Engineer: The target is a salivary secreted peptide from Obtectomera, and the binder is a nanobody.

Target sequence: MYRTTLVVLLAVFLCTKGEHLQVGTSMNNELIYTENVKLSAVPLTTRTKNVFFNGNDTRVIKGIWAIDMDNSKAKATVTSGGVGFTFTNLKIKSKRGDGLNFQVQIFA

Starting nanobody: QLQLVESGGGLVQAGGSLRLSCTASGSSSSMGWFRQGPGKEREFVAYISLRSGSTYYADSVKGRFTISRDNAKNTLYLQMNSLKSEDTAVYYCAANAGSVPNSFVWGKGTRVTVSS

Backbone model:
């Protein structure tokens, strides 16, 4: 249990250094939620969006993908819950002056 | 249909405390608190699973805020201690109203202003 928890946390941290968030797995799991996040650019401003997903205490999340549709330098991170939980909160933050265009996918 | 009514917001000095309440008119599997500060996006604050009783908090409020539920009154609480100016926001109660994932019902919100 503790070793699995450490691996998940490390994988999440490493995945967020790229342009996309990809944690857990989609293999043999159902896509149970999608959300598109699109915020216009505002000069000299970072754009931030929180995406909260609730699996009704019954659907355990097996994978979380936040795909940057613009290949920007924006970052998405899991700030609460995540793989192994029935809920998650994601924070998606742009670079200053950029907008956001992400697709979030939750697998269970 | 599930409806949520928040109360308990107000003006409080930094370092002070407030207790928010949210009364639900139906059953749900989970409930939570969110907030939206001036010029910011709505953000997660606290969440409670009504089945397991497990509680979860945003890092910014851990150790200061406590989420709880009175099942007999169908009421969700948020005890907010050691309030800071950055806690100034409209606080929203949210609850899952069905079996469809992410089917939150939202209250109208209650305003909390923390003065220095």
């Amino acid at each position: 249990m503790y070793r699995t928890t450490l691996v998940v946390l490390l994988a999440v941290f490493l995945c967020t250094k790229g342009e996309h968030l990809q944690v857990g797995t989609s293999m043999n799991n159902e896509l149970i939620y999608t959300e598109n996040v699109k915020l216009s650019a505002v000069p000299l401003t970072t754009r931030t969006k929180n995406v909260f997903f609730n699996g009704n205490d019954t659907r355990v999340i097996k994978g979380i993908w936040a795909i940057d549709m613009d290949n920007s330098k924006a970052k998405a991170t899991v700030t609460s819950g995540g793989v192994g939980f029935t809920f998650t909160n994601l924070k998606i933050k742009s670079k200053r002056g950029d907008g956001l265009n992400f697709q979030v996918q939750i697998f269970a | 249909q599930l409806q949520l009514v928040e109360s308990g917001g107000g003006l409080v000095q930094a370092g002070g405390s407030l207790r928010l309440s949210c009364t639900a008119s139906g059953s749900s599997s989970s409930m939570g608190w969110f907030r939206q500060g001036p010029g910011k996006e709505r953000e997660f604050v606290a969440y409670i699973s009504l089945r397991s009783g497990s509680t979860y908090y945003a890092d910014s409020v851990k150790g200061r805020f406590t989420i709880s539920r009175d099942n007999a009154k169908n009421t969700l609480y948020l005890q907010m201690n050691s309030l800071k100016s950055e806690d100034t926001a409209v606080y929203y109660c949210a609850a899952n109203a069905g079996s469809v994932p992410n089917s939150f019902v939202w209250g109208k919100g209650t305003r909390v202003t923390v003065s220095s």

What is the site like?

Analyst: The target's strands present aromatic Phe52, Phe53 and Phe87, beside a polar stretch running from Asn54 into a loop with Asn56 and Asp57. Numbering is sequential along each chain, not an antibody scheme. Nothing is measured in a lab: the structures are predicted, and each effect is judged from the computed interface.

Engineer: What does G98L/F104K do to the nanobody?

Analyst: It ranks worse than the start, with no reliable placement on the target. Gly98's backbone had hydrogen-bonded to target Asn56, and Phe104 had rested against target Phe52 and Asn54. Either added bulk or a charge replacing the ring could be responsible.

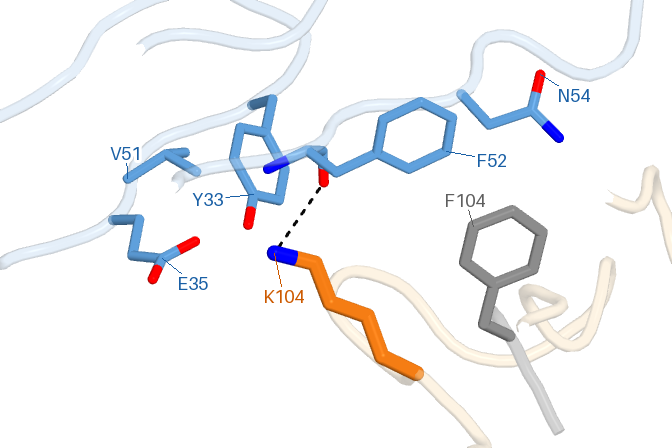
F104K near target Phe52 and Asn54, with the old side chain gray, the new one orange and target residues blue. Here and below, any dashes link polar atoms that lie close in one sampled model; the description keeps to bonds found in a majority of the models.

Engineer: And S49T?

Analyst: The modelled interface improves, making this the baseline. Ser49's hydrogen bond to target Asp57 disappears, but binder Ser30 now bonds to that aspartate through both backbone and side chain. Threonine has no steady contact itself, so its benefit may be indirect.

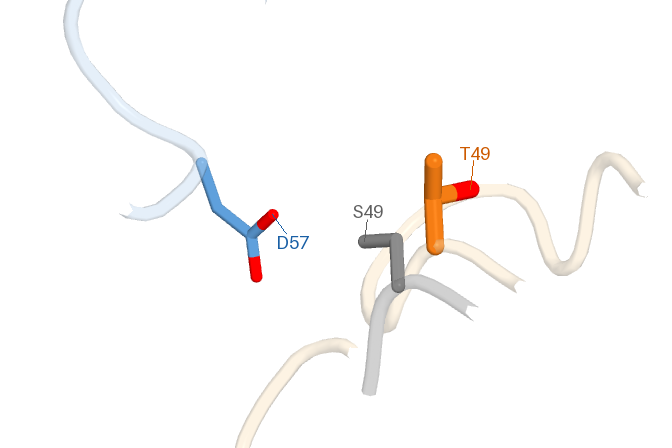
S49T beside target Asp57.

Engineer: How does S30R fare?

Analyst: It is predicted to destabilize the complex greatly. Serine's bonds to target Asp57 give way to an uncertain pose. Arginine might seem a natural partner for aspartate, but this spot probably needs something small.

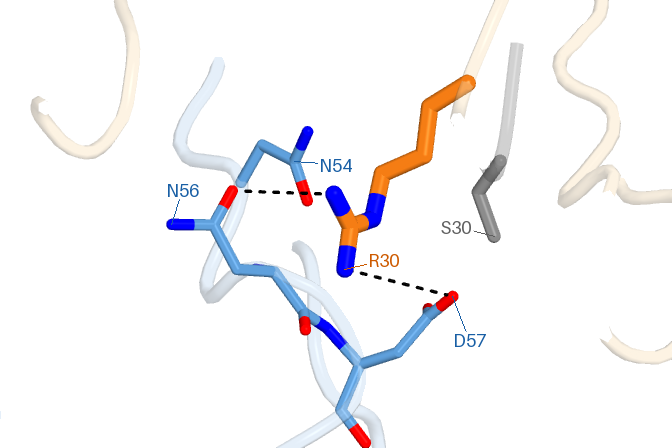
S30R near target Asn54, Asn56 and Asp57.

Engineer: What about L50F/F104Q?

Analyst: The pair ranks better and joins the baseline. Phe50 grazes target Asp57, where leucine had no steady contact, while Gln104 only brushes target Phe52 and Asn54. Binder Ser29 gains a hydrogen bond to target Asn56, and Ser30's backbone switches from target Asp57 to Asn54. Neither substitution can be credited alone.

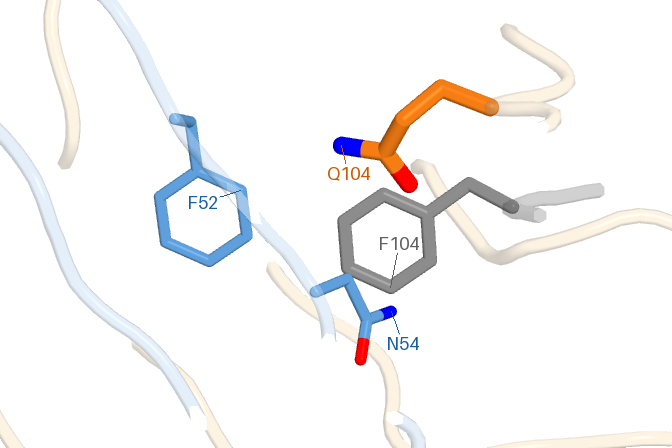
F104Q beside target Phe52 and Asn54.

Engineer: What happens with T49R/R51V?

Analyst: The modelled interface deteriorates sharply, leaving no dependable pose. Binder Arg51 had lain against target Asp57 and made a backbone hydrogen bond to it, with Thr49 just touching. An arginine at 49 apparently cannot stand in, though either change could be at fault.

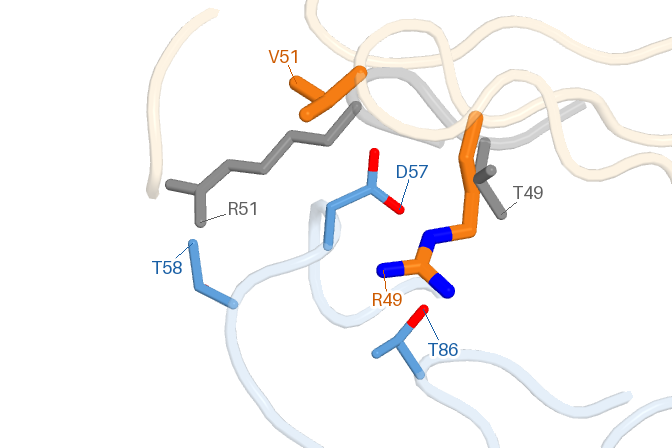
T49R/R51V near target Asp57, Thr58 and Thr86.

Engineer: And N96S/N102Y/S103N?

Analyst: This design is predicted to stabilize the complex and becomes the baseline. Asn102 had bonded to the backbone of target Ile32; Tyr102 instead lies against target Ile32, Phe53 and Gly55, a surface that plausibly suits a ring. Ser96 keeps contact with target Asn56 but drops a bond to Asn54's backbone, and Asn103 skims target Tyr33. Binder Gln104 also gains a hydrogen bond to target Asn54.

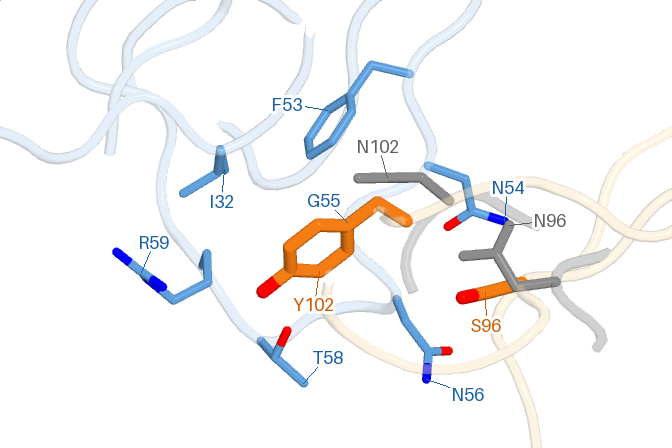
N102Y and N96S near target Ile32, Phe53, Gly55 and Asn56.

Engineer: How about S30R/A95R/P101L?

Analyst: It is predicted to be severely damaging, and the nanobody finds no settled position. Ser30 had made backbone hydrogen bonds to target Asn54 and Asn56, while Ala95 and Pro101 only grazed target Asn54 and Ile32, respectively. Arginine at 30 was already costly alone, so the other two are hard to judge.

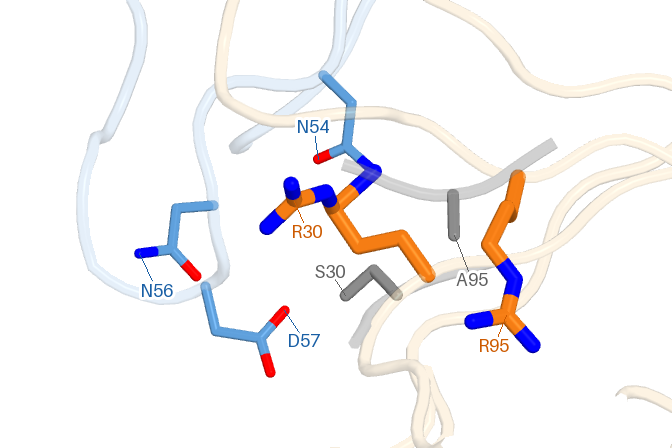
S30R and A95R near target Asn54, Asn56 and Asp57.

Engineer: What does Q104T do?

Analyst: It ranks worse. Threonine still meets target Phe52 but loses glutamine's packing and hydrogen bond with Asn54, probably for lack of reach. Binder Phe44 also loses contact with target Phe52.

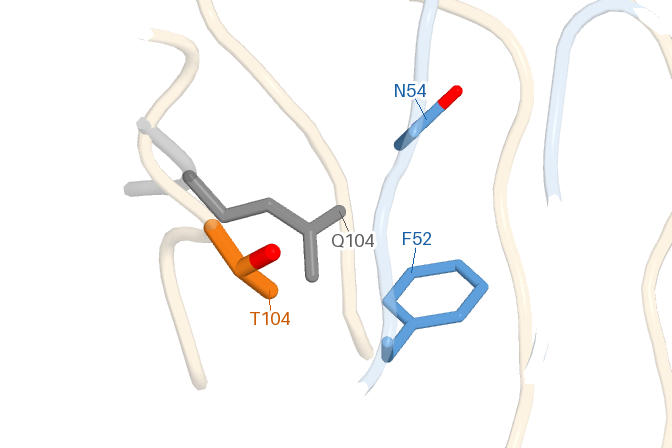
Q104T beside target Phe52 and Asn54.

Engineer: And Y102M/Q104L?

Analyst: The modelled interface deteriorates greatly, and the pose becomes unreliable. Methionine lacks the flat ring that covered target Ile32, Phe53 and Gly55, and leucine cannot supply glutamine's hydrogen bond to target Asn54. Both losses may contribute.

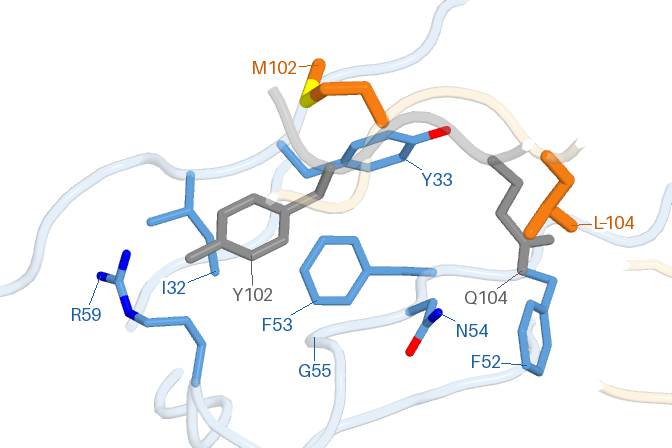
Y102M/Q104L near target Ile32, Phe52, Phe53 and Asn54.

Engineer: What comes of S99G/V100E?

Analyst: It is predicted to be advantageous, and both substitutions enter the baseline. The contacts do not explain why. Neither old residue touched the target steadily, nor does Gly99, and Glu100 sits near target Glu30, a pairing of like charges that would normally repel.

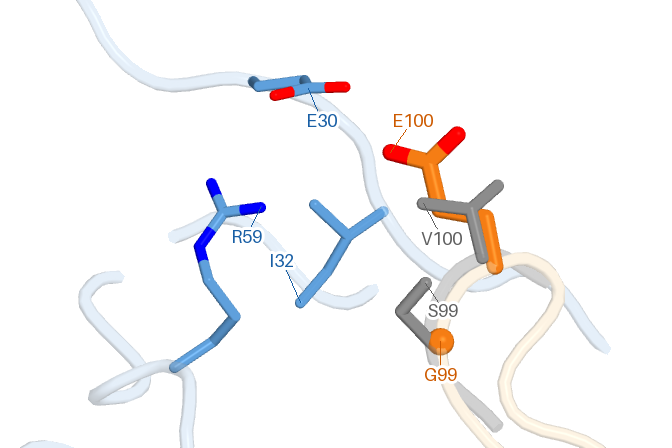
S99G/V100E near target Glu30, Ile32 and Arg59.

Engineer: How does Y47M compare?

Analyst: It ranks far worse. Methionine keeps tyrosine's contacts with target Phe52 and Phe87, but not its packing or hydrogen bond with Asn54. Binder Gln104 also loses its bond to that asparagine, and Ser30 lets go of target Asn56. Tyrosine seems to support a polar network that hydrophobic contact alone cannot maintain.

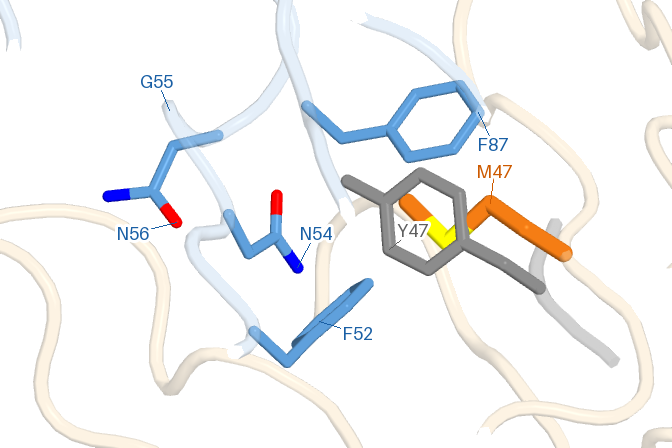
Y47M near target Phe52, Asn54 and Phe87.

Engineer: What does S30R do on this baseline?

Analyst: Again it is predicted to destabilize the complex severely. Serine had nestled against target Asn56, with backbone bonds to Asn54 and Asn56; with arginine, no trustworthy pose emerges. A long side chain probably prevents that close approach.

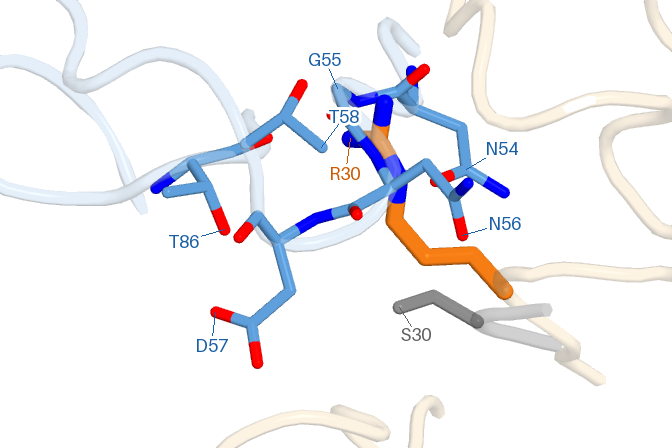
S30R laid onto the earlier design's pose, near target Asn54, Asn56 and Asp57.

Engineer: And S29D/Y102N?

Analyst: The modelled interface deteriorates badly. Binder position 29 only brushes target Asn56 either way. Asn102 hydrogen-bonds to target Tyr33 and the backbone of Phe52 and Asn54, but gives up tyrosine's contacts with Ile32 and Gly55. Binder Ser30 trades both backbone bonds for a side-chain bond to target Asn54.

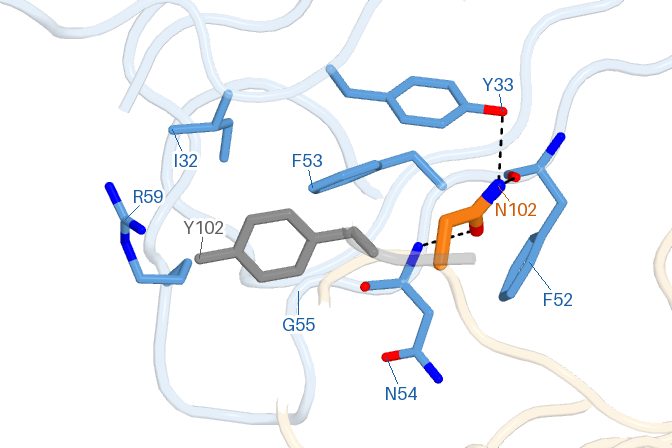
Y102N near target Ile32, Tyr33, Phe52 and Asn54.

Engineer: What about Y102N by itself?

Analyst: That also ranks far worse, so the drop does not require S29D. Asparagine again bonds to target Tyr33 and Asn54, but the pose shifts, and binder Ser30 leaves target Asn54 and Asn56 for Asp57. The new hydrogen bonds apparently cannot make up for the ring's fit.

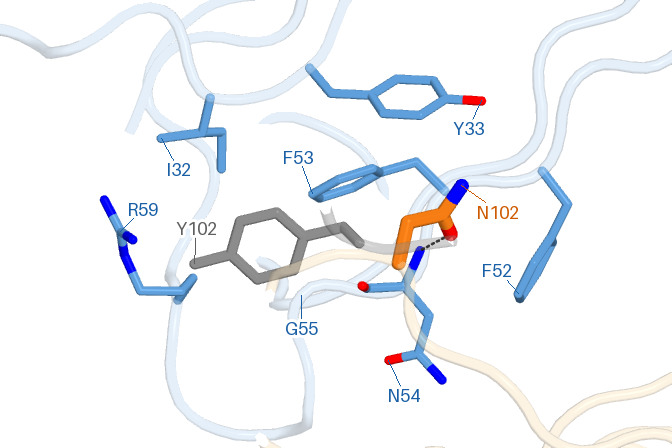
Y102N near target Ile32, Tyr33, Phe53 and Gly55.

Engineer: How does S30T/Q104R fare?

Analyst: It is predicted to be highly damaging, with no clear placement on the target. Both Ser30 and Gln104 had hydrogen-bonded to target Asn54. Threonine's extra methyl may crowd the site, or arginine may be too long and charged; this design cannot separate the two.

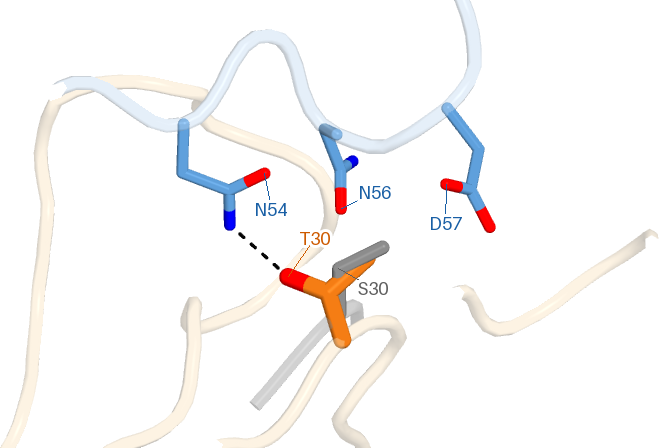
S30T near target Asn54, Asn56 and Asp57.

Engineer: What happens with S96Q/Y102N/Q104L?

Analyst: The combination ranks far worse. Gln96 adds a hydrogen bond to target Asn54, but Leu104 retains only the contact with target Phe52. Asn102 bonds to the target's backbone while abandoning Ile32 and Gly55, and binder Ser30 loses its backbone bonds. Y102N alone could account for a large drop.

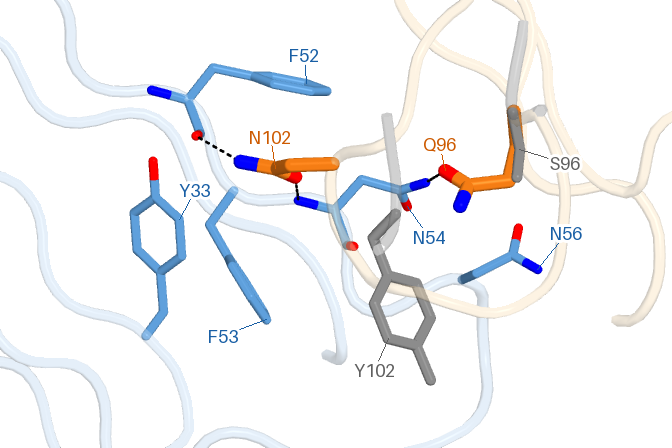
Y102N and S96Q near target Phe52, Phe53, Asn54 and Asn56, with the old binder laid onto the new pose.

Engineer: And Y47G?

Analyst: It is predicted to destabilize the complex greatly, leaving the pose unresolved. Glycine has no side chain to replace tyrosine's packing against target Phe52, Asn54 and Phe87 or its bond to Asn54, so it probably leaves a hollow in the interface.

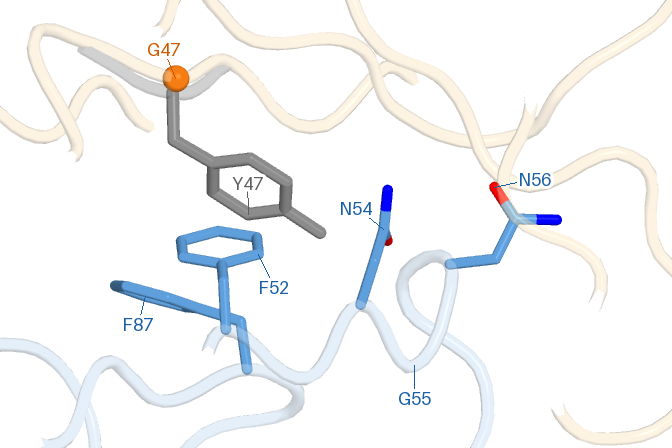
Y47G laid onto the earlier design's pose, near target Phe52, Asn54 and Phe87.

Engineer: Which design is best overall?

Analyst: The one carrying S49T/L50F/N96S/S99G/V100E/N102Y/S103N/F104Q. It ranks far better than the start, and its interface is predicted with confidence.

Final nanobody: QLQLVESGGGLVQAGGSLRLSCTASGSSSSMGWFRQGPGKEREFVAYITFRSGSTYYADSVKGRFTISRDNAKNTLYLQMNSLKSEDTAVYYCAASAGGEPYNQVWGKGTRVTVSS

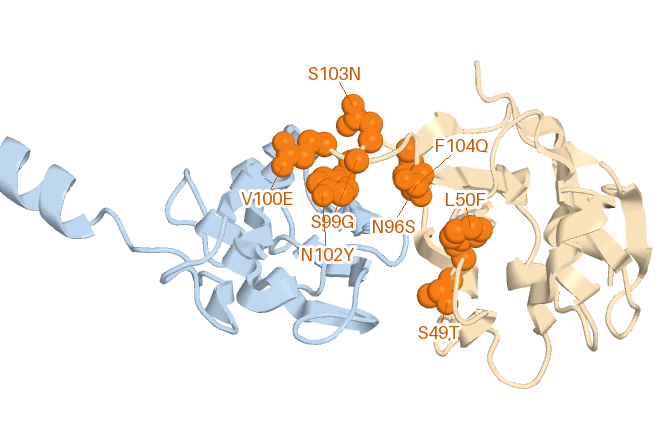
The whole final complex, with the target pale blue, the binder pale orange and side chains that differ from the start as orange spheres.

Engineer: What does this target want from a binder?

Analyst: The predictions favor aromatic packing on the target's strands, combined with hydrogen bonds around its Asn54. Binder Tyr47 supplies both, and Tyr102 covers target Ile32, Phe53 and Gly55. Position 30 favors a small serine whose backbone can reach target Asn54 and Asn56, while position 104 favors glutamine, neutral and long enough to touch target Phe52 and bond to Asn54.

Around these, binder Thr49 and Arg51 meet target Asp57. Binder Phe34, Phe44 and Tyr56 extend the aromatic contact, and Glu41 forms a salt bridge with target Lys49, though no substitution tests those four.

The predictions argue against arginine at 30, removing the ring at 47 or 102, and shortening the side chain at 104. Extra hydrogen bonds appear to be a poor trade here when they cost aromatic packing and displace Ser30.